# Minibinder mutations against a Bacteroidota pyrophosphokinase

The target was 2-amino-4-hydroxy-6-hydroxymethyldihydropteridine pyrophosphokinase from Bacteroidota.

Target sequence: MKETDVCILLGSNMGDREGVLQSAIAEIVKHCGTVSIQSSIYETEPWGFQGENDFLNQVIIIKTSLTPTELLHKLLEIEISLGRKRKNSSAYISRNIDLDILYYASMVVQTDVLSIPHPRLHLRRFTLVPLCELLPDFIHPVLQKSHSELLQTLDDSSPVKLFAKSFSI

Starting binder: MYSEEEFYDFIYFLAKILGKDDPETIEDAEEFFKENYPDFKSKGLTPIEAALSSAKDFREWRRRKRR

A model of the two together, with the target as the first chain:
Amino acid sequence: MKETDVCILLGSNMGDREGVLQSAIAEIVKHCGTVSIQSSIYETEPWGFQGENDFLNQVIIIKTSLTPTELLHKLLEIEISLGRKRKNSSAYISRNIDLDILYYASMVVQTDVLSIPHPRLHLRRFTLVPLCELLPDFIHPVLQKSHSELLQTLDDSSPVKLFAKSFSI
Amino acid sequence: MYSEEEFYDFIYFLAKILGKDDPETIEDAEEFFKENYPDFKSKGLTPIEAALSSAKDFREWRRRKRR
């Protein structure tokens, strides 16, 4: 069975954020493939101490035998299984966990349901920082720049700080 | 008739698949779901399945609506 290296971004901003990330990784191992490496967990904070939960983000690299579309479907099922928070407002749109495919090997995939590399990964410090931790020299197959180059030239000044080191690092 | 849960799950997954969560896209996705729910129901689709199968049709439907 051929296995492929895949880069996945995890994000959580509600409840037990770190616990939800750990649960998502456990579900990925159960249904999608084996985890090769995990980045540290990073936090994106608003300026000052605002009082709202900030996002925690983490990147993992897995080996999977699932196709890109099969993997997408499994990740969405995992998002459902980890639930949704009900707000005081009637908004039901957010979930406890957000799971995105960043890369599927070095492939360029463009279908009605899937864009790989993720179309906005290079625009976001919260994505590039953990990517640079794991794969600083990896060349984006469309932009033809390394993650280090993309981060250095990024016009996103959002603070991203280390929240917790991953055990795998 | 659809449940509140089916409605919001479809909207969330379609928006995520499209990579767009602006109010106009959300409003269009809501209208699209309401128009197409009988078809989704007759096929026994979950909200994930409905959203995945709808991405192309939603883009085409939206383009026609906004011409």

Every structure and every effect on binding described here was predicted by computation, not measured.

## 1. Position 16

Tyrosine in place of Lys16, in the binder's first helix, was predicted to be very harmful. The lysine had formed salt bridges with the target's Glu79, Asp98 and Asp100 and a hydrogen bond to the Leu99 backbone. The mutant could not be placed reliably, probably because a neutral ring cannot balance that acidic cluster. The starting design remained the current lead.

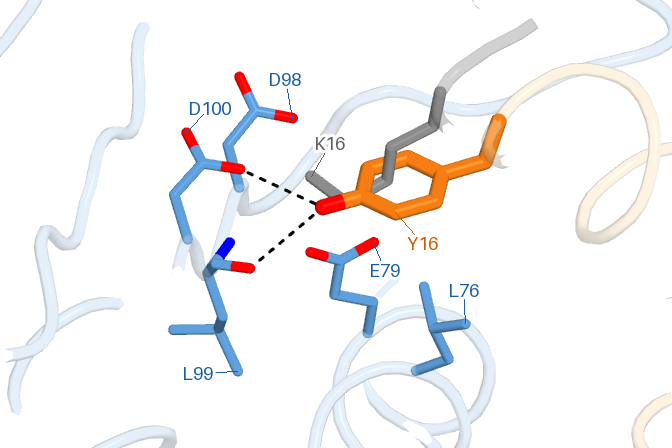
Tyrosine in place of Lys16 near Glu79, Asp98 and Asp100, with old side chains gray, new ones orange and target residues blue. Each close-up shows one of several predicted models, with close polar atoms joined by dashes; the description keeps to bonds found in a majority of the models.

## 2. Positions 9 and 12

Serine in place of Asp9 and methionine in place of Tyr12, both in the first helix, came out behind in the prediction. Serine traded salt bridges with the target's Arg84 and Arg95 for a hydrogen bond to Arg84. Methionine still touched Arg95 but lost the tyrosine's contact with Ile93 and hydrogen bond to Glu79. Either loss could have mattered.

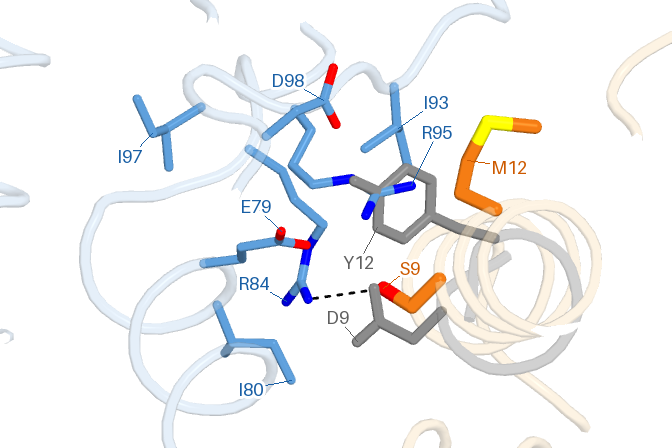
Serine in place of Asp9 and methionine in place of Tyr12, with the target's Glu79, Arg84, Ile93 and Arg95.

## 3. Positions 4, 5 and 56

This candidate carried arginine in place of both Glu4 and Glu5 in the first helix, plus tryptophan in place of Lys56 in the third. It fell far behind in the prediction, with no dependable binding arrangement. Glu4 had lacked a stable contact, Glu5 had paired with the target's Arg84, and Lys56 had rested against Asp112. Repulsion from Arg84 was one plausible cause.

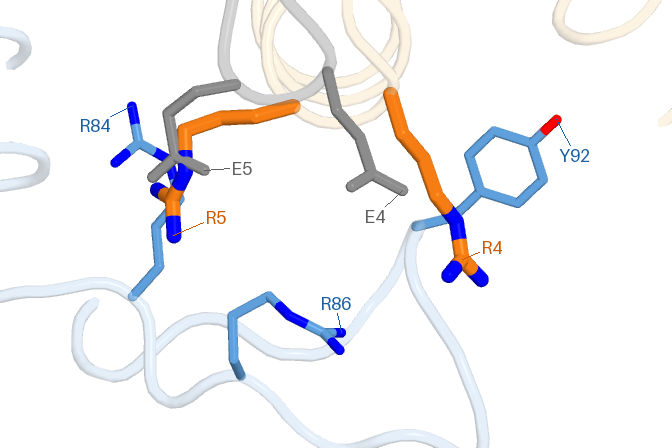
Arginine in place of Glu4 and Glu5, with the target's Arg84, Arg86 and Tyr92.

## 4. Positions 16 and 59

Leucine in place of Lys16, with serine in place of third-helix Arg59, was predicted to do great harm. The complex became uncertain. Leucine offered the target's acidic cluster no charge, and serine was probably too short to copy the arginine's hydrogen bond to the Asp112 backbone.

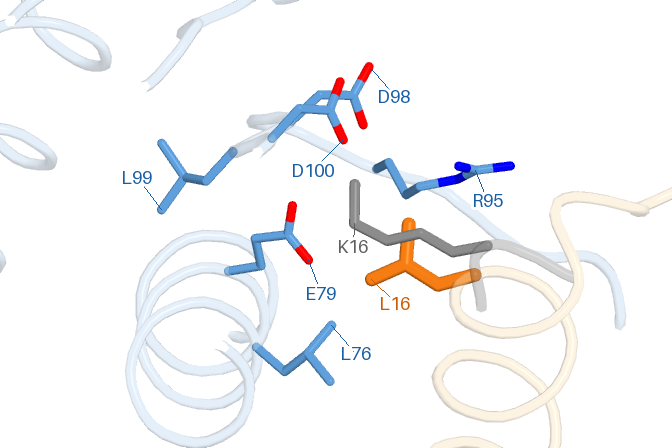
Leucine in place of Lys16, with the target's Glu79, Asp98 and Asp100.

## 5. Positions 12, 16 and 48

Next came leucine in place of Tyr12, asparagine in place of Lys16 and valine in place of third-helix Ile48. The trio came out far behind, and the prediction settled on no trustworthy complex. Both groups that had bonded to the target's Glu79 were gone, and the side chain facing Leu76, Glu77 and Ile80 was smaller. Losing the lysine may have been enough.

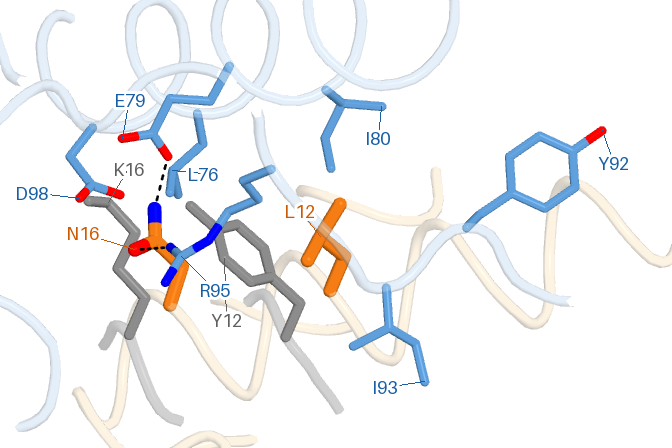
Asparagine in place of Lys16 and leucine in place of Tyr12, with the target's Glu79, Arg95 and Asp98.

## 6. Position 48

On its own, glutamine in place of Ile48 was predicted to be very harmful. Isoleucine had lain against Leu76, Glu77 and Ile80 on a target helix, whereas the mutant had no convincing placement. Covering that largely greasy surface with an amide probably cost water contacts without supplying new partners.

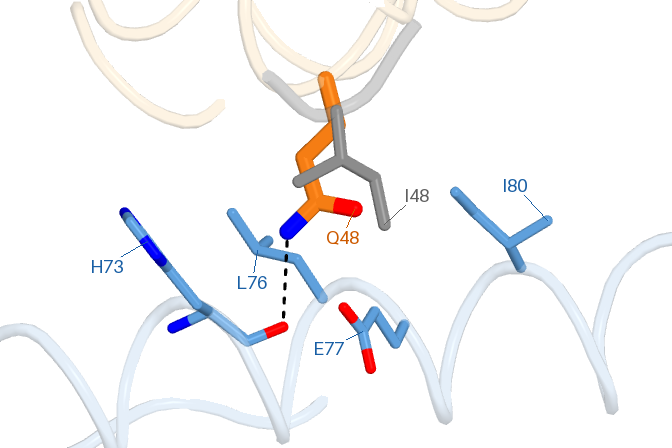
Glutamine in place of Ile48, with the target's Leu76, Glu77 and Ile80.

## 7. Position 17

Arginine in place of Ile17, in the first helix, came out far behind in the prediction. The isoleucine had touched the target's Val113, and with arginine the binder's position became unreliable. A long, charged side chain was presumably hard to accommodate at this nonpolar contact.

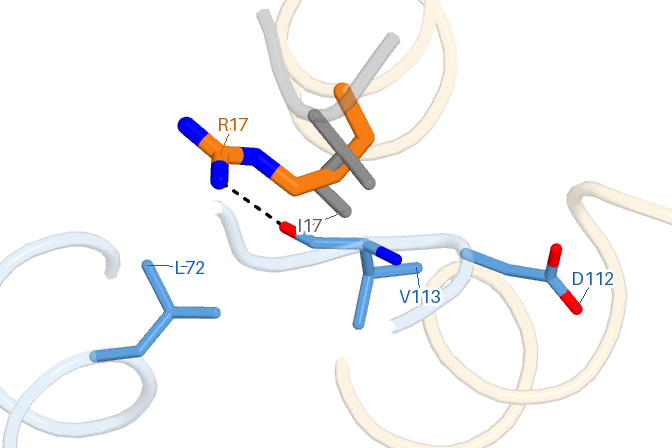
Arginine in place of Ile17, with the target's Leu72, Asp112 and Val113.

## 8. Position 8

Serine in place of Tyr8, in the first helix, was predicted to be harmless, though no help. The ring had leaned on the target's Tyr92, while serine only grazed Arg86, Ile93 and Arg95. That aromatic contact apparently contributed little. The current lead kept its tyrosine.

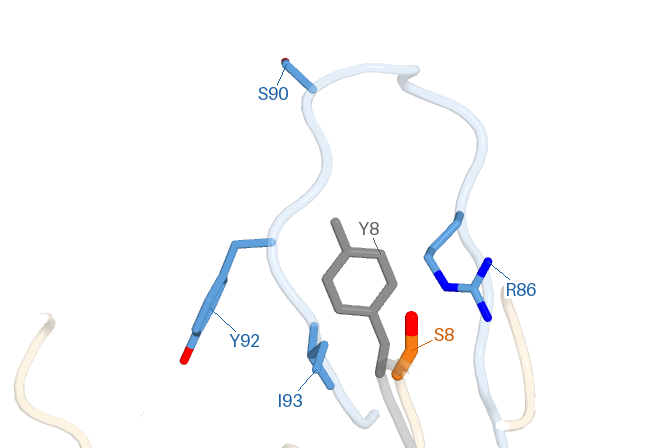
Serine in place of Tyr8, with the target's Arg86, Tyr92 and Ile93.

## 9. Position 59

With tyrosine in place of Arg59, the design came out behind in the prediction. The hydrogen bond to the backbone of the target's Asp112 disappeared, and tyrosine found no lasting partner. The binder's Tyr8 also shifted from Tyr92 to Ile93. The flexible arginine seemed better suited to reaching the Asp112 loop.

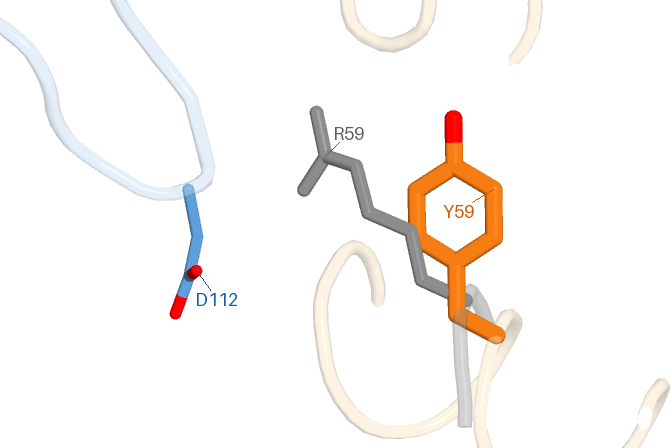
Tyrosine in place of Arg59, with the target's Asp112.

## 10. Position 17

Valine in place of Ile17 made no real difference to the prediction. Like isoleucine, it sat against the target's Val113, suggesting that nonpolar character mattered more than exact size. The starting design was still the current lead.

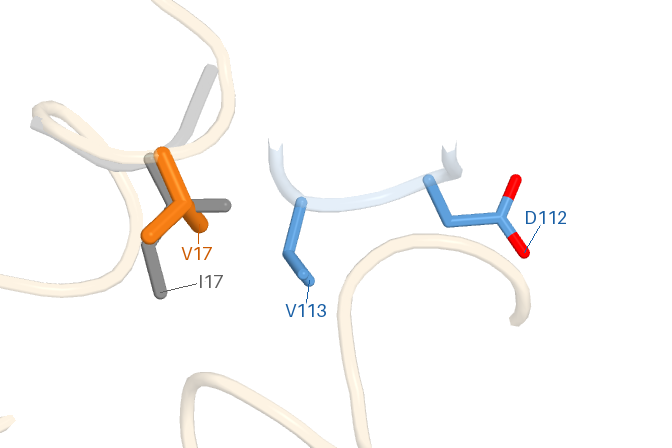
Valine in place of Ile17, with the target's Asp112 and Val113.

## 11. Positions 17, 48 and 52

This candidate combined leucine in place of Ile17, valine in place of Ile48 and methionine in place of third-helix Leu52. It was predicted to be helpful and became the current lead.

Leucine kept the target's Val113 and added Leu72, while valine preserved the isoleucine's contacts. Methionine kept His73 and exchanged Val113 for Leu72 and Leu76. The binder's Glu49 also met His73. Fuller coverage of this hydrophobic patch may explain the gain, though no single mutation could be credited.

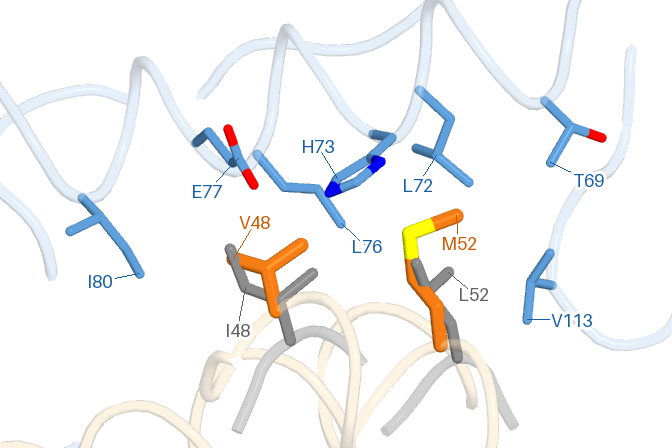
Valine in place of Ile48 and methionine in place of Leu52, with the target's Leu72, His73, Leu76 and Ile80.

## 12. Position 13

Alanine in place of Phe13, in the first helix, came out far ahead in the prediction and was carried forward. Phenylalanine had pressed against the target's Leu76, Glu79 and Ile80, whereas alanine made no consistent contact.

Its neighbors took over: the binder's Tyr12 settled against Glu79 and Ile80, and Leu17 reached Leu76, although Val48 lost Ile80. The bulky ring had probably kept the rest of the helix from seating well.

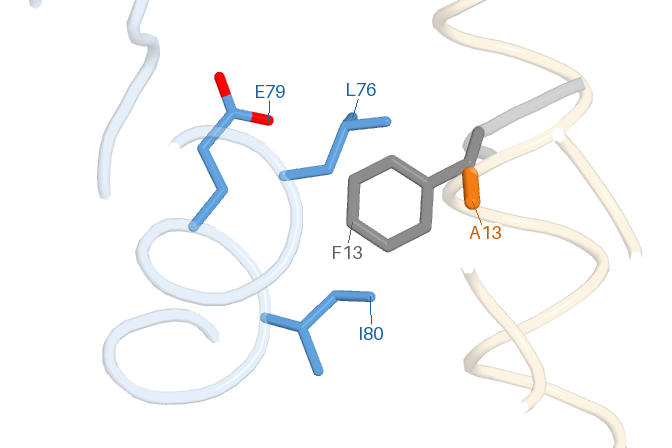
Alanine in place of Phe13, with the target's Leu76, Glu79 and Ile80.

## 13. Positions 9 and 46

Serine in place of Asp9, with aspartate in place of Thr46 in the loop before the third helix, was predicted to be helpful. Both joined the current lead.

Asp9 had by now lost its salt bridges and lay against the target's Ile80. Serine only brushed that residue, and the binder's Tyr8 moved onto it. Thr46 had skimmed Glu77, while aspartate hydrogen-bonded to His73 despite Glu77's like charge nearby. The new bond, or removing a charge from beside Ile80, could have helped.

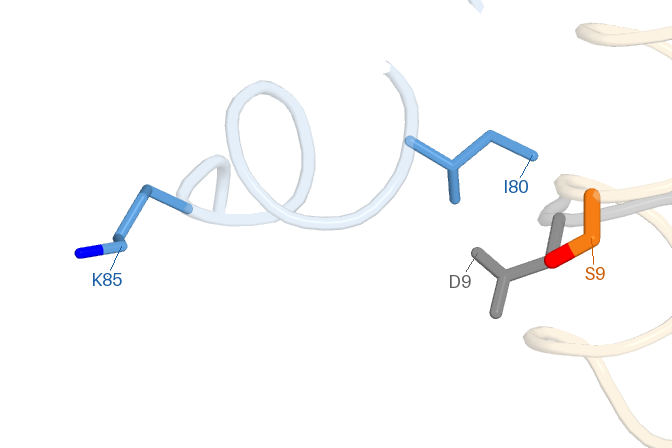
Serine in place of Asp9, with the target's Ile80 and Lys85.

## 14. Positions 12 and 13

Arginine in place of Tyr12 and methionine in place of Ala13 were together predicted to be very harmful. Arginine bonded to the target's Glu79 and the Ile97 backbone, but gave up the ring's packing and sat near the like-charged Arg95. Methionine touched Leu76 and Ile80, while the binder's Leu17 lost Leu72 and Leu76, and Tyr8 lost Ile80. Renewed crowding and repulsion were both plausible causes.

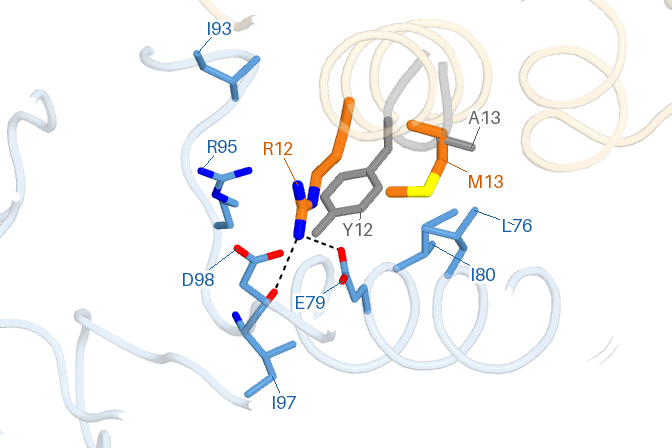
Arginine in place of Tyr12 and methionine in place of Ala13, with the target's Leu76, Glu79, Ile80 and Arg95.

## 15. Position 17

Isoleucine in place of Leu17 came out level in the prediction. It held the target's Leu76 and Val113 but missed Leu72, so that contact seemed dispensable here. Leucine stayed in the current lead.

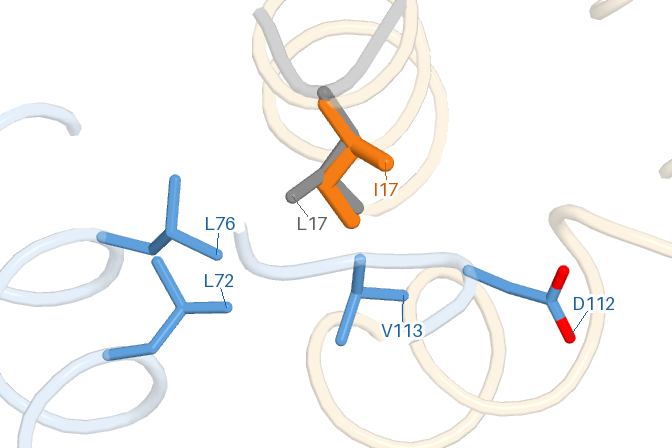
Isoleucine in place of Leu17, with the target's Leu72, Leu76 and Val113.

## 16. Positions 13, 17 and 49

Leucine in place of Ala13, valine in place of Leu17 and alanine in place of third-helix Glu49 left this candidate far behind in the prediction. Leucine contacted the target's Leu76 and Ile80, but valine retained only Val113. Alanine hardly reached His73, where glutamate had rested, and the binder's Asp46 lost its bond to that histidine. New hydrogen bonds from Tyr12 and Lys16 did not compensate. Bulk at position 13 was again a suspect, though not isolated.

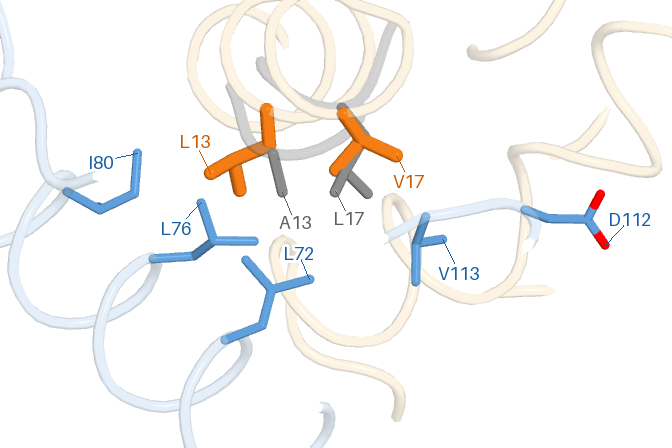
Leucine in place of Ala13 and valine in place of Leu17, with the target's Leu72, Leu76, Ile80 and Val113.

## 17. Position 55

Valine in place of Ala55, in the third helix, was predicted to be harmless but brought no gain, and was not kept. It fitted against the target's Asp112 and Val113, which alanine had only grazed. However, the binder's Lys56 and Arg59 both let go of Asp112, so gains and losses may have cancelled.

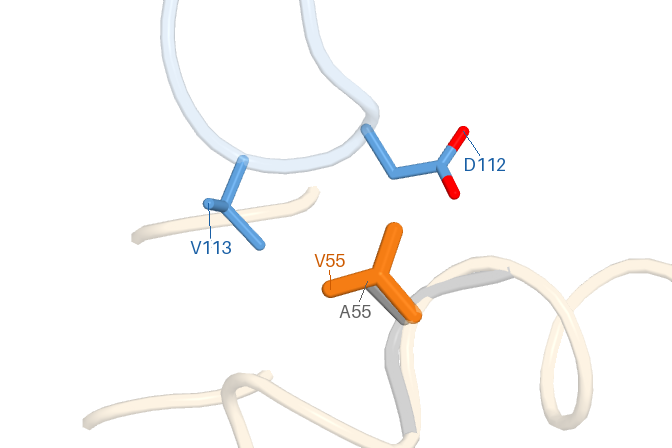
Valine in place of Ala55, with the target's Asp112 and Val113.

## 18. Positions 12, 16 and 56

Asparagine in place of Tyr12, tyrosine in place of Lys16 and glutamine in place of Lys56 came out behind in the prediction. Asparagine lost the target's Glu79 and Arg95 but bonded to the Tyr92 backbone, and glutamine kept the Asp112 contact. Tyr16 lay against Leu76, Glu79 and Arg95 and bonded to the Ile97 backbone. Tyrosine could therefore fit in this setting, but probably did not make up for the lysine's salt bridges.

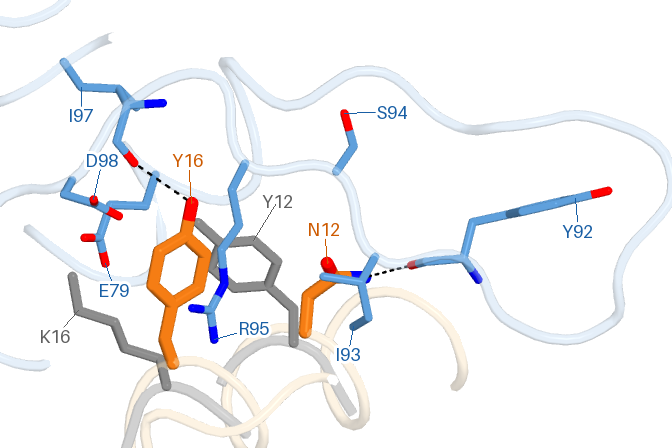
Tyrosine in place of Lys16 and asparagine in place of Tyr12, with the target's Glu79, Tyr92, Arg95 and Ile97.

## 19. Positions 17, 48 and 59

Asparagine in place of Leu17, lysine in place of Val48 and glutamate in place of Arg59 were predicted to be very harmful as a set. No credible complex emerged. Polar groups replaced hydrophobic ones that had covered the target's Leu72, His73, Leu76 and Val113, and an acid replaced the hydrogen-bond donor to Asp112. Any of these could have contributed.

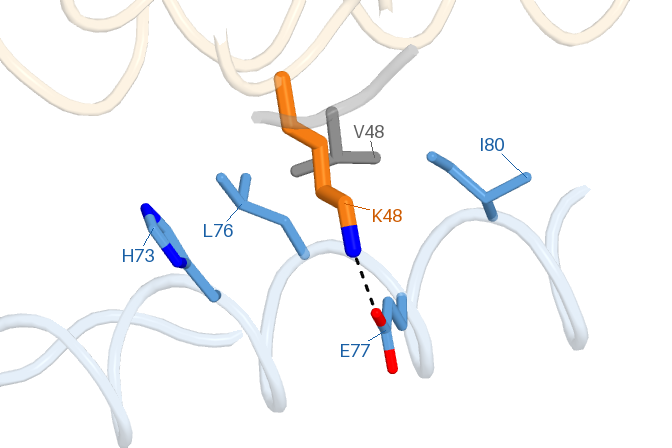
Lysine in place of Val48, with the target's His73, Leu76, Glu77 and Ile80.

## The resulting design and what the target favored

Candidate 13 was the best overall, far ahead of the start in the prediction and with a confidently modelled interface. It carried Ser9, Ala13, Leu17, Asp46, Val48 and Met52.

Final sequence: MYSEEEFYSFIYALAKLLGKDDPETIEDAEEFFKENYPDFKSKGLDPVEAAMSSAKDFREWRRRKRR

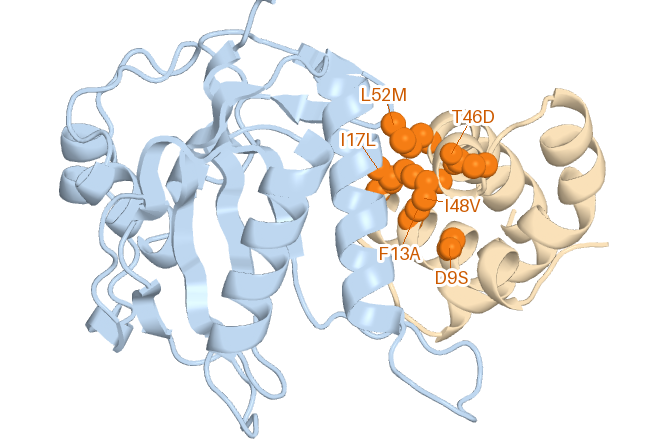
The whole final complex, with the target pale blue, the binder pale orange and side chains that differ from the start as orange spheres.

The predictions favored lysine at binder position 16, facing the target's Glu79, Asp98 and Asp100. They also favored tyrosine at 12, bonding to Glu79 and lying across Ile80, Ile93 and Arg95, although it was only ever replaced alongside other residues. Alanine at 13 gave the clearest single gain, apparently by making room for its neighbors.

Binder positions 17, 48 and 52 did best with aliphatic side chains or methionine covering the target's Leu72, His73, Leu76 and Val113. At the edges, arginine at 59 was preferred to tyrosine. Glu5 near the target's Arg84, Asp46 near His73 and Ser9 near Ile80 were supported only by combined mutations, while positions 8 and 55 tolerated the changes tried.

Above all, the predictions argued against removing the charge at 16, adding bulk at 13, or putting polar or charged side chains at 17 or 48.